# Side-chain preferences of a minibinder against the enamine deaminase RidA

Target, the enamine deaminase RidA: MMPRKSIFPYKSSKPSGFSPGVIANNVLFISGQVPVNSEGVTVGIGSCLEQARQCFSNIDEILISAGGTMDDLTKITAFLVNAGDYDDYAKVRLELFPEGGPASSTVFISGLVSSDFLIEIEAFAVLGE

Starting minibinder, 83 residues: SNNADVEVDDAEVRVKGDHAFVLFYNDGGLFFLALRDVRLEGDRDGRRYRARGYMWDEDDDEPKPREFELWVRGDDGRIRRLN

Predicted starting complex, target first:
């Protein structure tokens, strides 16, 4: 029995050495999501607000494919390239989790895999039985 | 506020149980909403739902509770904010 089950939110996805999501023992591990939509287009260039929204939308698609929802999130980590973007990210986070939400880390980094990406968000969820 | 009159006919609407998640554009840019307390109100021509969630308006210090009407038919989705 394999210790992990891969989750692909779309039928056209191909493996490239990682999975968008992985389930093991009702824990869903969500790969860092970048602000690329389902058509492969980077959105919200220059706007951390829009990029954070796209990242969370991508997380939501992985959760739904795994049988969960955003309320199953237990931990998120946001990687921001610019410290000045924190307030925009925090607005998005509060809008999505106005009465609590997952445990959270926010860190500033020197860069992401594309210079168009201002933010990347990884997550963990615990799914119901 | 440029968010106050949300009425969008080409929204991406994802319904799961009593949750819904909606991605859309309007004049204010890209939005992604997490909606809760979702209930079906009609299914004659697509599914119509009532839902609650939170949104920032331009002048708010915090996101405010809002009510929404959703409509879903296949890949088509619509959202209207009621207040």
């Amino acid at each position: 029995m394999m210790p992990r089950k891969s989750i692909f939110p779309y039928k056209s996805s191909k493996p490239s050495g990682f999975s968008p999501g992985v389930i093991a023992n009702n824990v869903l591990f969500i790969s860092g999501q970048v602000p690329v939509n389902s058509e492969g287009v980077t959105v919200g260039i220059g706007s951390c607000l829009e990029q954070a929204r796209q990242c969370f939308s991508n997380i939501d698609e992985i959760l739904i494919s795994a049988g969960g929802t955003m309320d199953d999130l237990t931990k998120i980590t946001a990687f921001l390239v610019n410290a000045g973007d924190y307030d925009d990210y925090a607005k998005v986070r509060l809008e999505l989790f106005p009465e609590g939400g997952p445990a959270s880390s926010t860190v500033f980094i020197s860069g992401l895999v594309s210079s168009d990406f201002l933010i990347e968000i990884e997550a963990f969820a615990v799914l119901g039985e | 506020s440029n968010n106050a009159d949300v009425e969008v006919d080409d929204a991406e609407v994802r319904v799961k149980g009593d949750h819904a998640f909606v991605l859309f554009y309007n004049d204010g840019g890209l939005f992604f909403l997490a909606l809760r307390d979702v209930r079906l109100e009609g299914d004659r021509d697509g599914r119509r739902y009532r839902a609650r969630g939170y949104m920032w308006d331009e002048d708010d210090d915090e996101p405010k509770p809002r009510e929404f009407e959703l409509w879903v038919r296949g890949d088509d989705g619509r959202i209207r904010r009621l207040n």

The site on RidA comprises helical surfaces spanning Leu49 to Ile64 and Lys91 to Leu96, together with Gly67 to Asp71 and the loop bearing Pro98 and Glu99. The binder meets this largely acidic surface with several strands and a loop.

All structures and outcomes here come from computation, and no affinity has been measured. Each variant is built from and compared with the reference, the best design so far, which is initially the starting sequence.

## 1. Leu30Tyr

Binder Leu30, on strand 3, rests against target Glu50 and Gln54, while its backbone hydrogen-bonds to Glu50 and Arg53. The variant may well bind far less tightly than the reference, according to the prediction, and is discarded. It cannot be placed reliably; the larger ring possibly disturbs those backbone bonds.

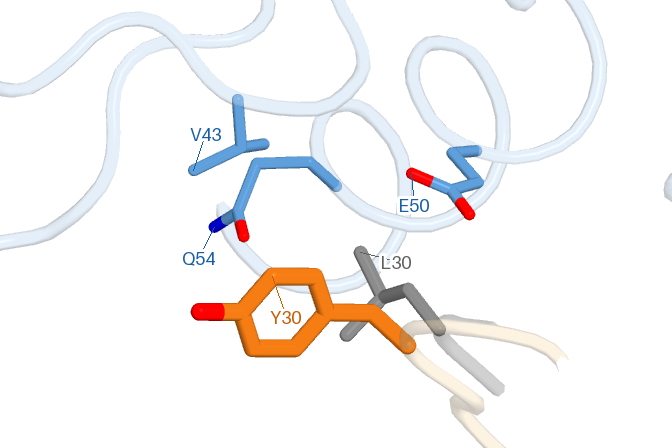
Leu30Tyr near target Val43, Glu50 and Gln54, with the old side chain gray, the new one orange and target residues blue. Throughout, dashed lines are the polar contacts of just the one model drawn; a bond that most other predictions lack is treated as absent in the text.

## 2. His19Phe/Gly29Glu/Phe31Arg

Binder His19 touches target Thr69 and hydrogen-bonds to Asp71; binder Gly29 grazes target Glu50, and binder Phe31 lies against target Arg53. Predicted affinity is higher, and this variant becomes the reference. Phe19 meets target Thr69 and Met70, while Glu29 contacts target Glu50 and forms a salt bridge with Arg53. That bridge may outweigh the like charge Arg31 brings nearby, although no substitution is isolated.

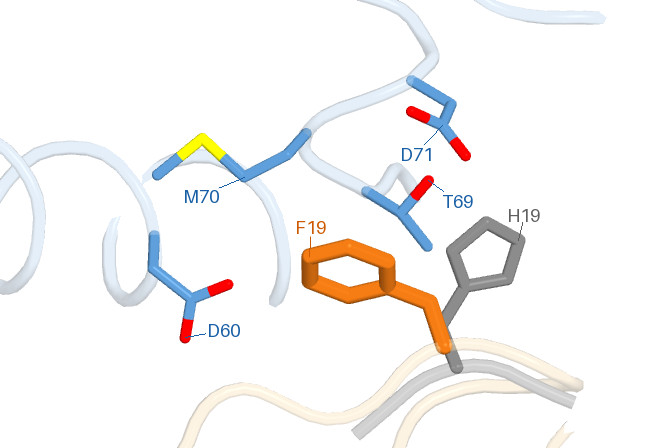
His19Phe near target Asp60, Thr69, Met70 and Asp71.

## 3. Glu12Asp/Phe32Tyr/Arg36Lys

Binder Glu12 sits near the like-charged target Glu61, and binder Phe32 contacts target Arg53, Phe56, Val92, Glu95 and Leu96. Binder Arg36 pairs with target Asp71 and hydrogen-bonds to the Leu96 backbone. Together, the substitutions severely compromise predicted affinity and are dropped. No dependable complex emerges, so a buried hydroxyl or lysine's shorter reach are only possible causes.

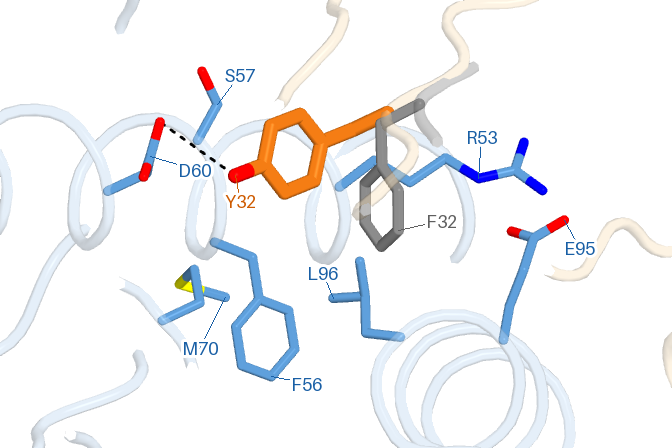
Phe32Tyr among target Arg53, Phe56, Asp60 and Leu96.

## 4. Tyr54His

Binder Tyr54, on strand 5, lies against target Pro98 and Glu99, hydrogen-bonding to the latter. In the modelled complex, the variant binds about as favorably as the reference, which is retained. His54 keeps only the proline contact, suggesting that the bond to Glu99 contributes little.

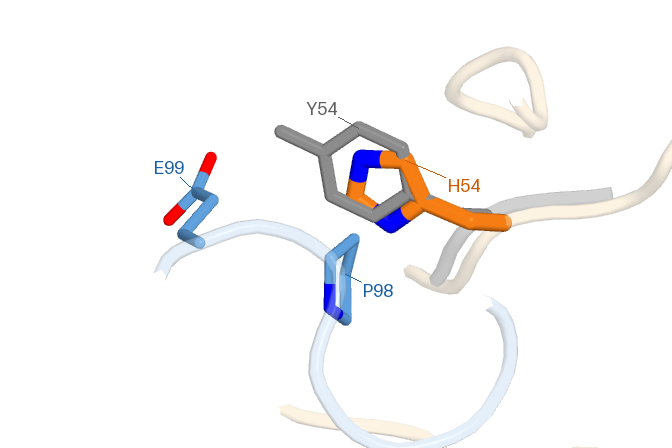
Tyr54His beside target Pro98 and Glu99.

## 5. Glu29Arg/Leu30Phe/Pro63Lys

Binder Glu29 pairs with target Arg53, Leu30 contacts target Glu50 and Gln54, and the binder's loop residue Pro63 touches target Leu94. The variant is dropped, as it is predicted to bind far worse. Its placement is uncertain, but charge reversal beside Arg53 and a bulky ring at position 30 are both plausible liabilities.

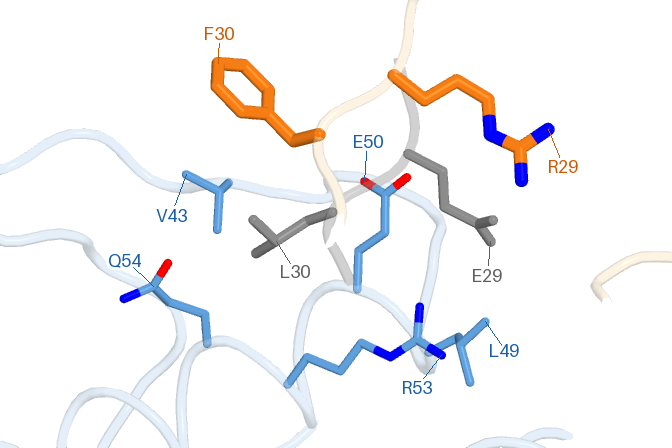
Leu30Phe and Glu29Arg near target Glu50, Arg53 and Gln54.

## 6. Arg14Ser

Binder Arg14, on strand 1, forms salt bridges with target Asp60 and Glu61, hydrogen-bonds to Ser57 and leans on Ile64. Taken on its own, the substitution appears to disfavor modelled binding strongly and is rejected. Ser14 offers just a hydrogen bond to target Asp60, presumably being too short, as well as uncharged, to engage the whole acidic patch.

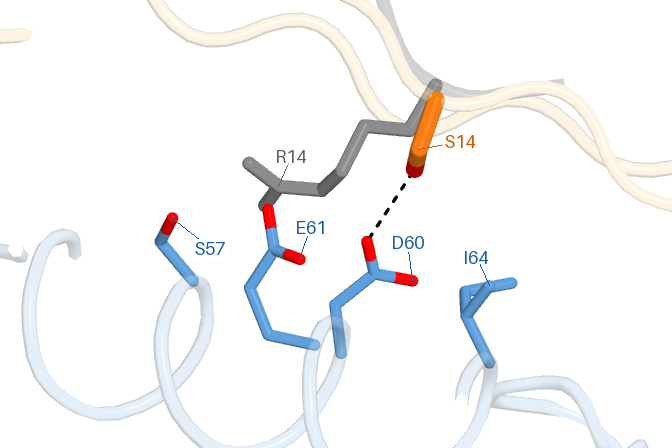
Arg14Ser facing target Ser57, Asp60, Glu61 and Ile64.

## 7. Phe21Asn/Gly28Lys

Binder Phe21, on strand 2, contacts target Phe56, Ser57, Asp60 and Met70; binder Gly28, in a loop, skims target Glu50. The pair is expected to bind far less tightly than the reference and is set aside. Asn21 hydrogen-bonds to target Asp60, Lys28 remains peripheral, and binder Phe19 shifts from target Thr69 and Met70 to Asp71. Asparagine's poor fit to strands or the loss of a flexible glycine could be responsible.

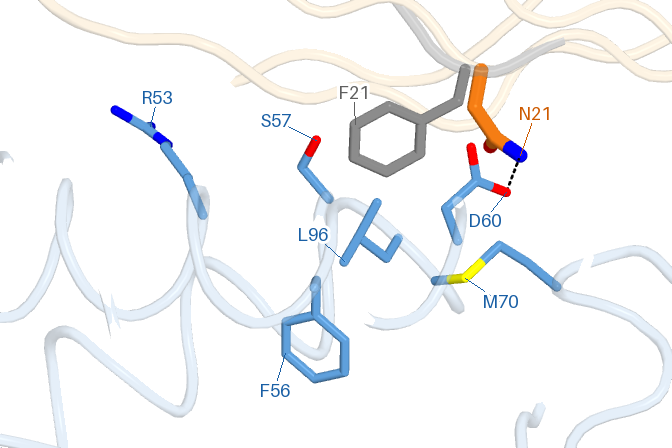
Phe21Asn among target Phe56, Ser57, Asp60 and Met70.

## 8. Phe19His/Arg31His

Binder Phe19 touches target Thr69 and Met70, while binder Arg31 holds a positive charge near target Arg53. Computed affinity is higher, making this variant the reference. His19 regains its hydrogen bond to target Asp71, and His31 only brushes Arg53. The restored bond, reduced repulsion or both may account for the gain.

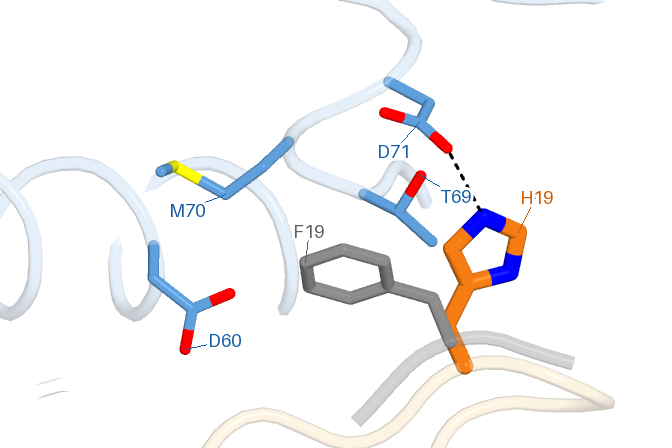
Phe19His near target Asp60, Thr69, Met70 and Asp71.

## 9. Glu29Phe

In the current reference, binder Glu29 rests against target Glu50. The substitution compromises predicted affinity and is not kept. Phe29 scarcely reaches Glu50, and a nonpolar ring probably suits this charged edge less than a carboxylate able to pair with target Arg53.

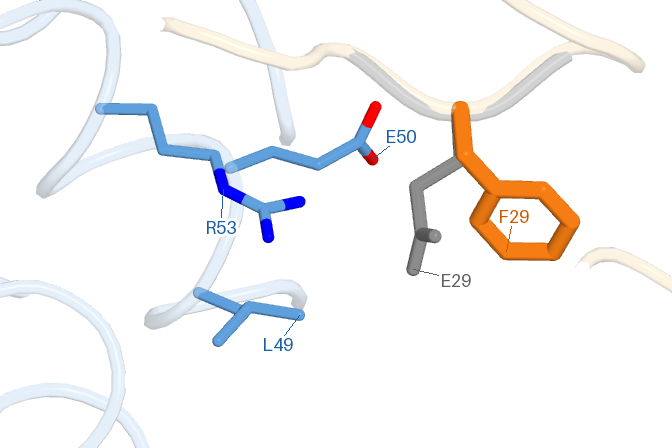
Glu29Phe beside target Leu49, Glu50 and Arg53.

## 10. Tyr54Trp/Met55Arg/Trp56His

Binder Tyr54 contacts target Pro98 and Glu99, and binder Met55 grazes target Glu95. Binder Trp56 lies across target Lys91 and Glu95, hydrogen-bonding to the Lys91 backbone. In the modelled complex, the variant binds far less favorably, so the reference stands. Trp54 loses the hydrogen bond to Glu99, Arg55 stays marginal, and His56 trades the Lys91 bond for one to Glu95. Losing the broad indole surface at position 56 may matter, but the effects cannot be separated.

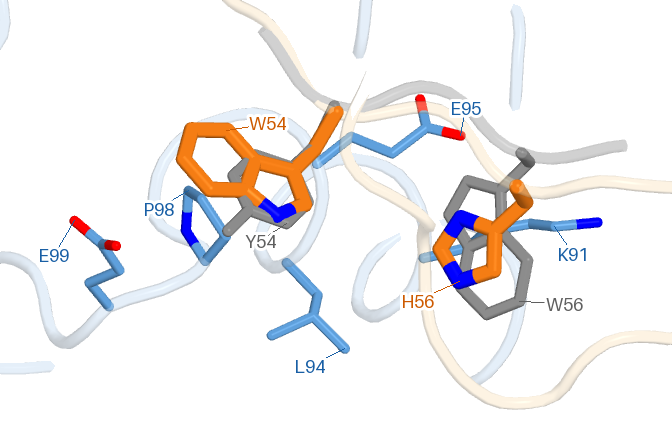
Trp56His and Tyr54Trp near target Lys91, Glu95, Pro98 and Glu99.

## 11. Phe32Leu

Binder Phe32, on strand 3, nestles among target Arg53, Phe56, Ser57, Asp60 and Leu96. The variant is dropped, with binding predicted to be worse. Leu32 keeps these partners except Asp60, and probably fills the space between the helices less completely.

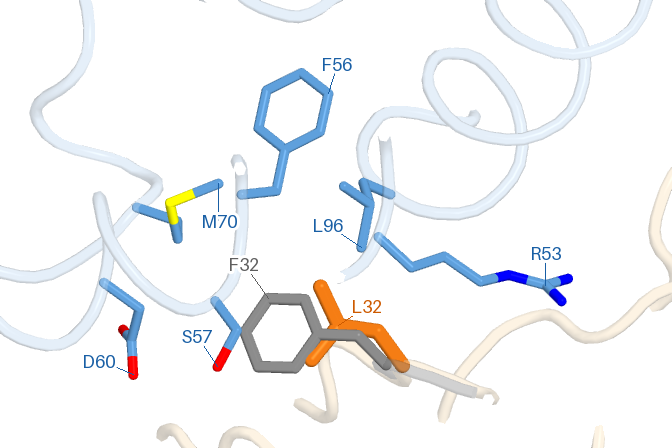
Phe32Leu among target Arg53, Phe56, Ser57, Asp60 and Leu96.

## 12. Phe21Thr

Binder Phe21 now touches target Asp60, Thr69 and Met70. Taken on its own, the substitution appears to favor modelled binding, and it enters the reference. Thr21 gives up Thr69 and Met70 but hydrogen-bonds to Asp60. Because Asn21 also makes that bond in variant 7, threonine's branched, strand-favoring shape may be part of the benefit.

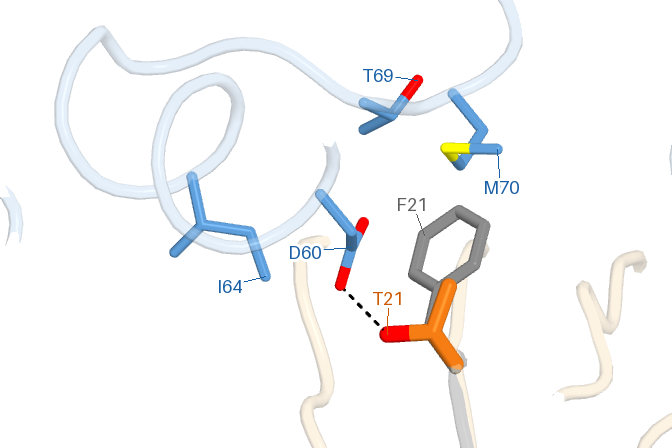
Phe21Thr near target Asp60, Ile64, Thr69 and Met70.

## 13. His31Arg/Met55Gln/Pro63Val

Binder His31 and Met55 lightly touch target Arg53 and Glu95, respectively, and binder Pro63 meets target Leu94 and Glu95. The variant is expected to bind about as tightly as the reference and is not adopted. Gln55 and Val63 preserve the earlier contacts. Arg31 again approaches Arg53, with any repulsion either small or perhaps offset by a new salt bridge from binder Glu58 to target Lys91.

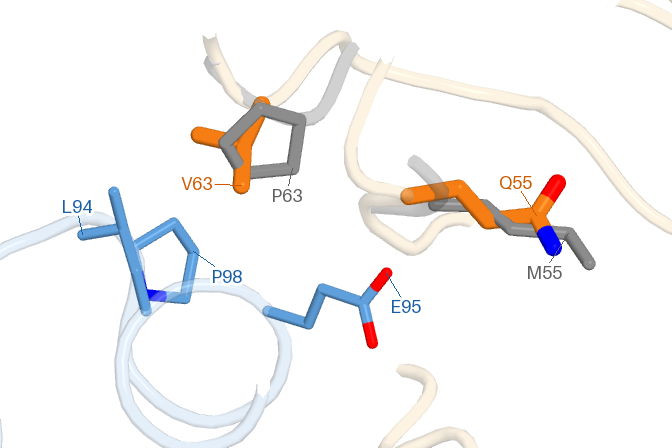
Pro63Val and Met55Gln near target Leu94, Glu95 and Pro98.

## 14. Lys16Leu

Binder Lys16, on strand 1, lies against target Gly67 and Thr69. Predicted affinity is seemingly unchanged, and the reference stays. Leu16 makes the same contacts, suggesting that this target loop does not need a charged partner.

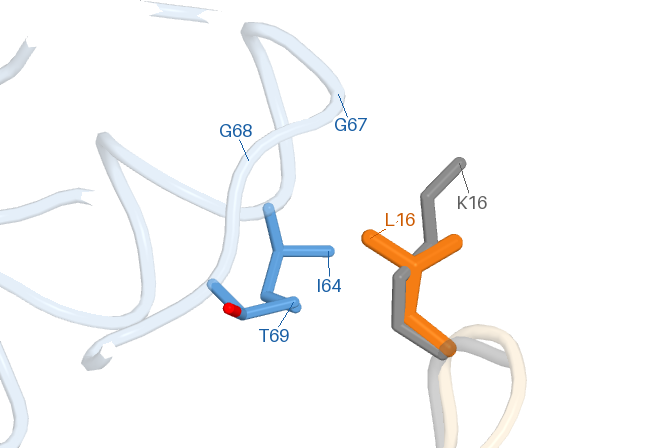
Lys16Leu beside target Ile64, Gly67, Gly68 and Thr69.

## 15. Lys16Leu/Pro63Ile

Binder Lys16 adjoins target Gly67 and Thr69, and binder Pro63 adjoins target Leu94 and Glu95. The substitutions leave computed affinity about the same and are not carried forward. Leu16 touches only Thr69, while Ile63 keeps proline's partners, implying some tolerance at both positions.

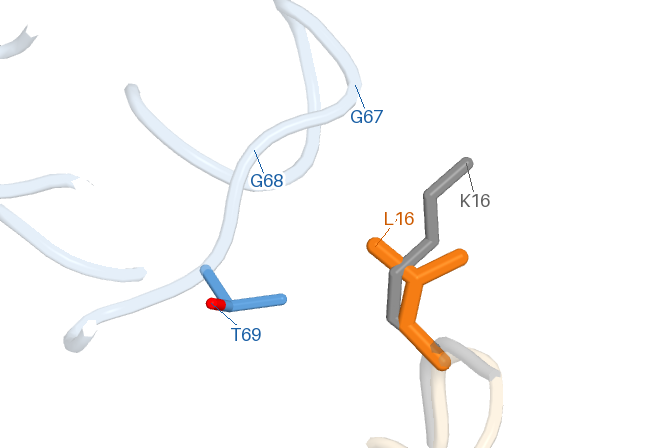
Lys16Leu beside target Gly67, Gly68 and Thr69.

## 16. Leu30His

The side chain of binder Leu30 sits against target Glu50 and Gln54. In the modelled complex, the variant binds less favorably, and leucine is retained. His30 preserves the backbone hydrogen bonds but lies against target Val43 instead. As in variant 1, a ring seems a poor replacement for leucine's aliphatic packing.

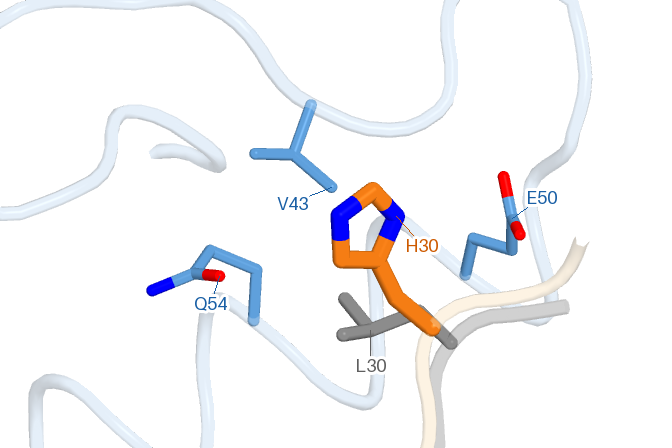
Leu30His near target Val43, Glu50 and Gln54.

## 17. His31Asp/Phe32Asp

Binder His31 skims target Arg53, while binder Phe32 occupies the patch around target Phe56 and Leu96. The variant is discarded, since predicted binding is far worse. No trustworthy arrangement results, but replacing the ring with a carboxylate near target Asp60 would plausibly both remove packing and add repulsion.

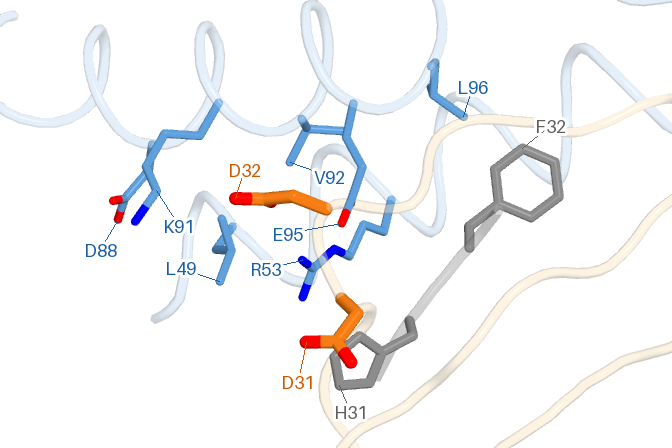
Phe32Asp and His31Asp, laid onto the earlier design's pose, near target Arg53, Val92, Glu95 and Leu96.

## 18. His31Tyr/Phe32Tyr

Binder His31 again starts at the fringe of target Arg53, and binder Phe32 in contact with target Arg53, Phe56, Ser57, Asp60 and Leu96. Together, the substitutions appear to disfavor modelled binding strongly and are rejected. Tyr31 settles against Arg53 and Tyr32 hydrogen-bonds to Asp60, but binder Arg14 loses its bonds to target Ser57 and Asp60. The new hydroxyl may displace a more valuable interaction, a reading consistent with variant 3, although Phe32Tyr is never tested alone.

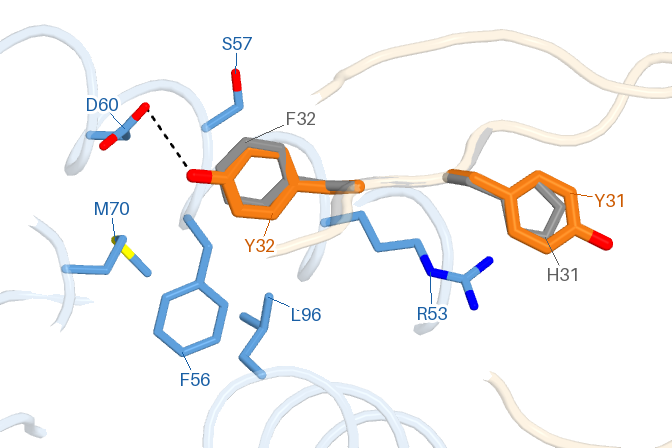
Phe32Tyr and His31Tyr among target Arg53, Phe56, Ser57 and Asp60.

## The resulting design and the preferences of RidA

The best design overall is variant 12: SNNADVEVDDAEVRVKGDHATVLFYNDGELHFLALRDVRLEGDRDGRRYRARGYMWDEDDDEPKPREFELWVRGDDGRIRRLN

It differs from the start by Phe21Thr/Gly29Glu/Phe31His and is predicted to bind far better, with a confidently modelled interface.

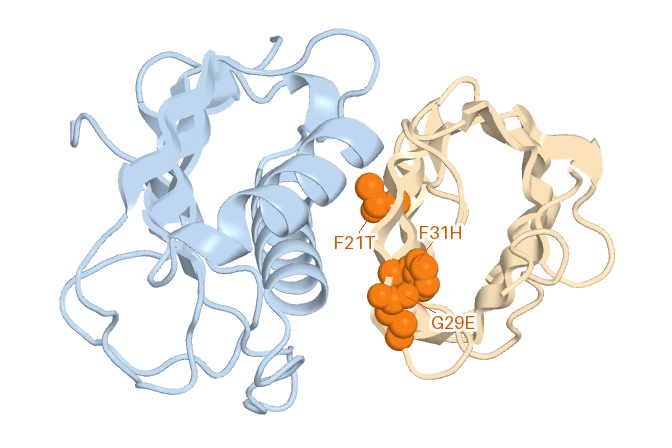
The final complex, with the target pale blue, the binder pale orange and side chains that differ from the start as orange spheres.

The predictions favor an interface built around binder Arg14, whose long cationic side chain spans target Ser57, Asp60 and Glu61, and binder Phe32, whose nonpolar ring sits against target Phe56 and Leu96. Beside these, they favor threonine at binder position 21 to hydrogen-bond with target Asp60, glutamate at 29 near target Arg53, and leucine at 30 against target Glu50 and Gln54. Binder His19 and Arg36 engage target Asp71, and binder Trp56 covers target Lys91 and Glu95, although support for these residues comes only from combined substitutions.

Binder positions 16, 55 and 63 appear more permissive, and 54 accepts histidine. The predictions disfavor serine at 14, rings at 29 or 30, and a smaller side chain at 32, where variants carrying polar or acidic residues also fare poorly. A new hydrogen bond to target Asp60 seems worthwhile only if it leaves the interactions of binder Arg14 intact.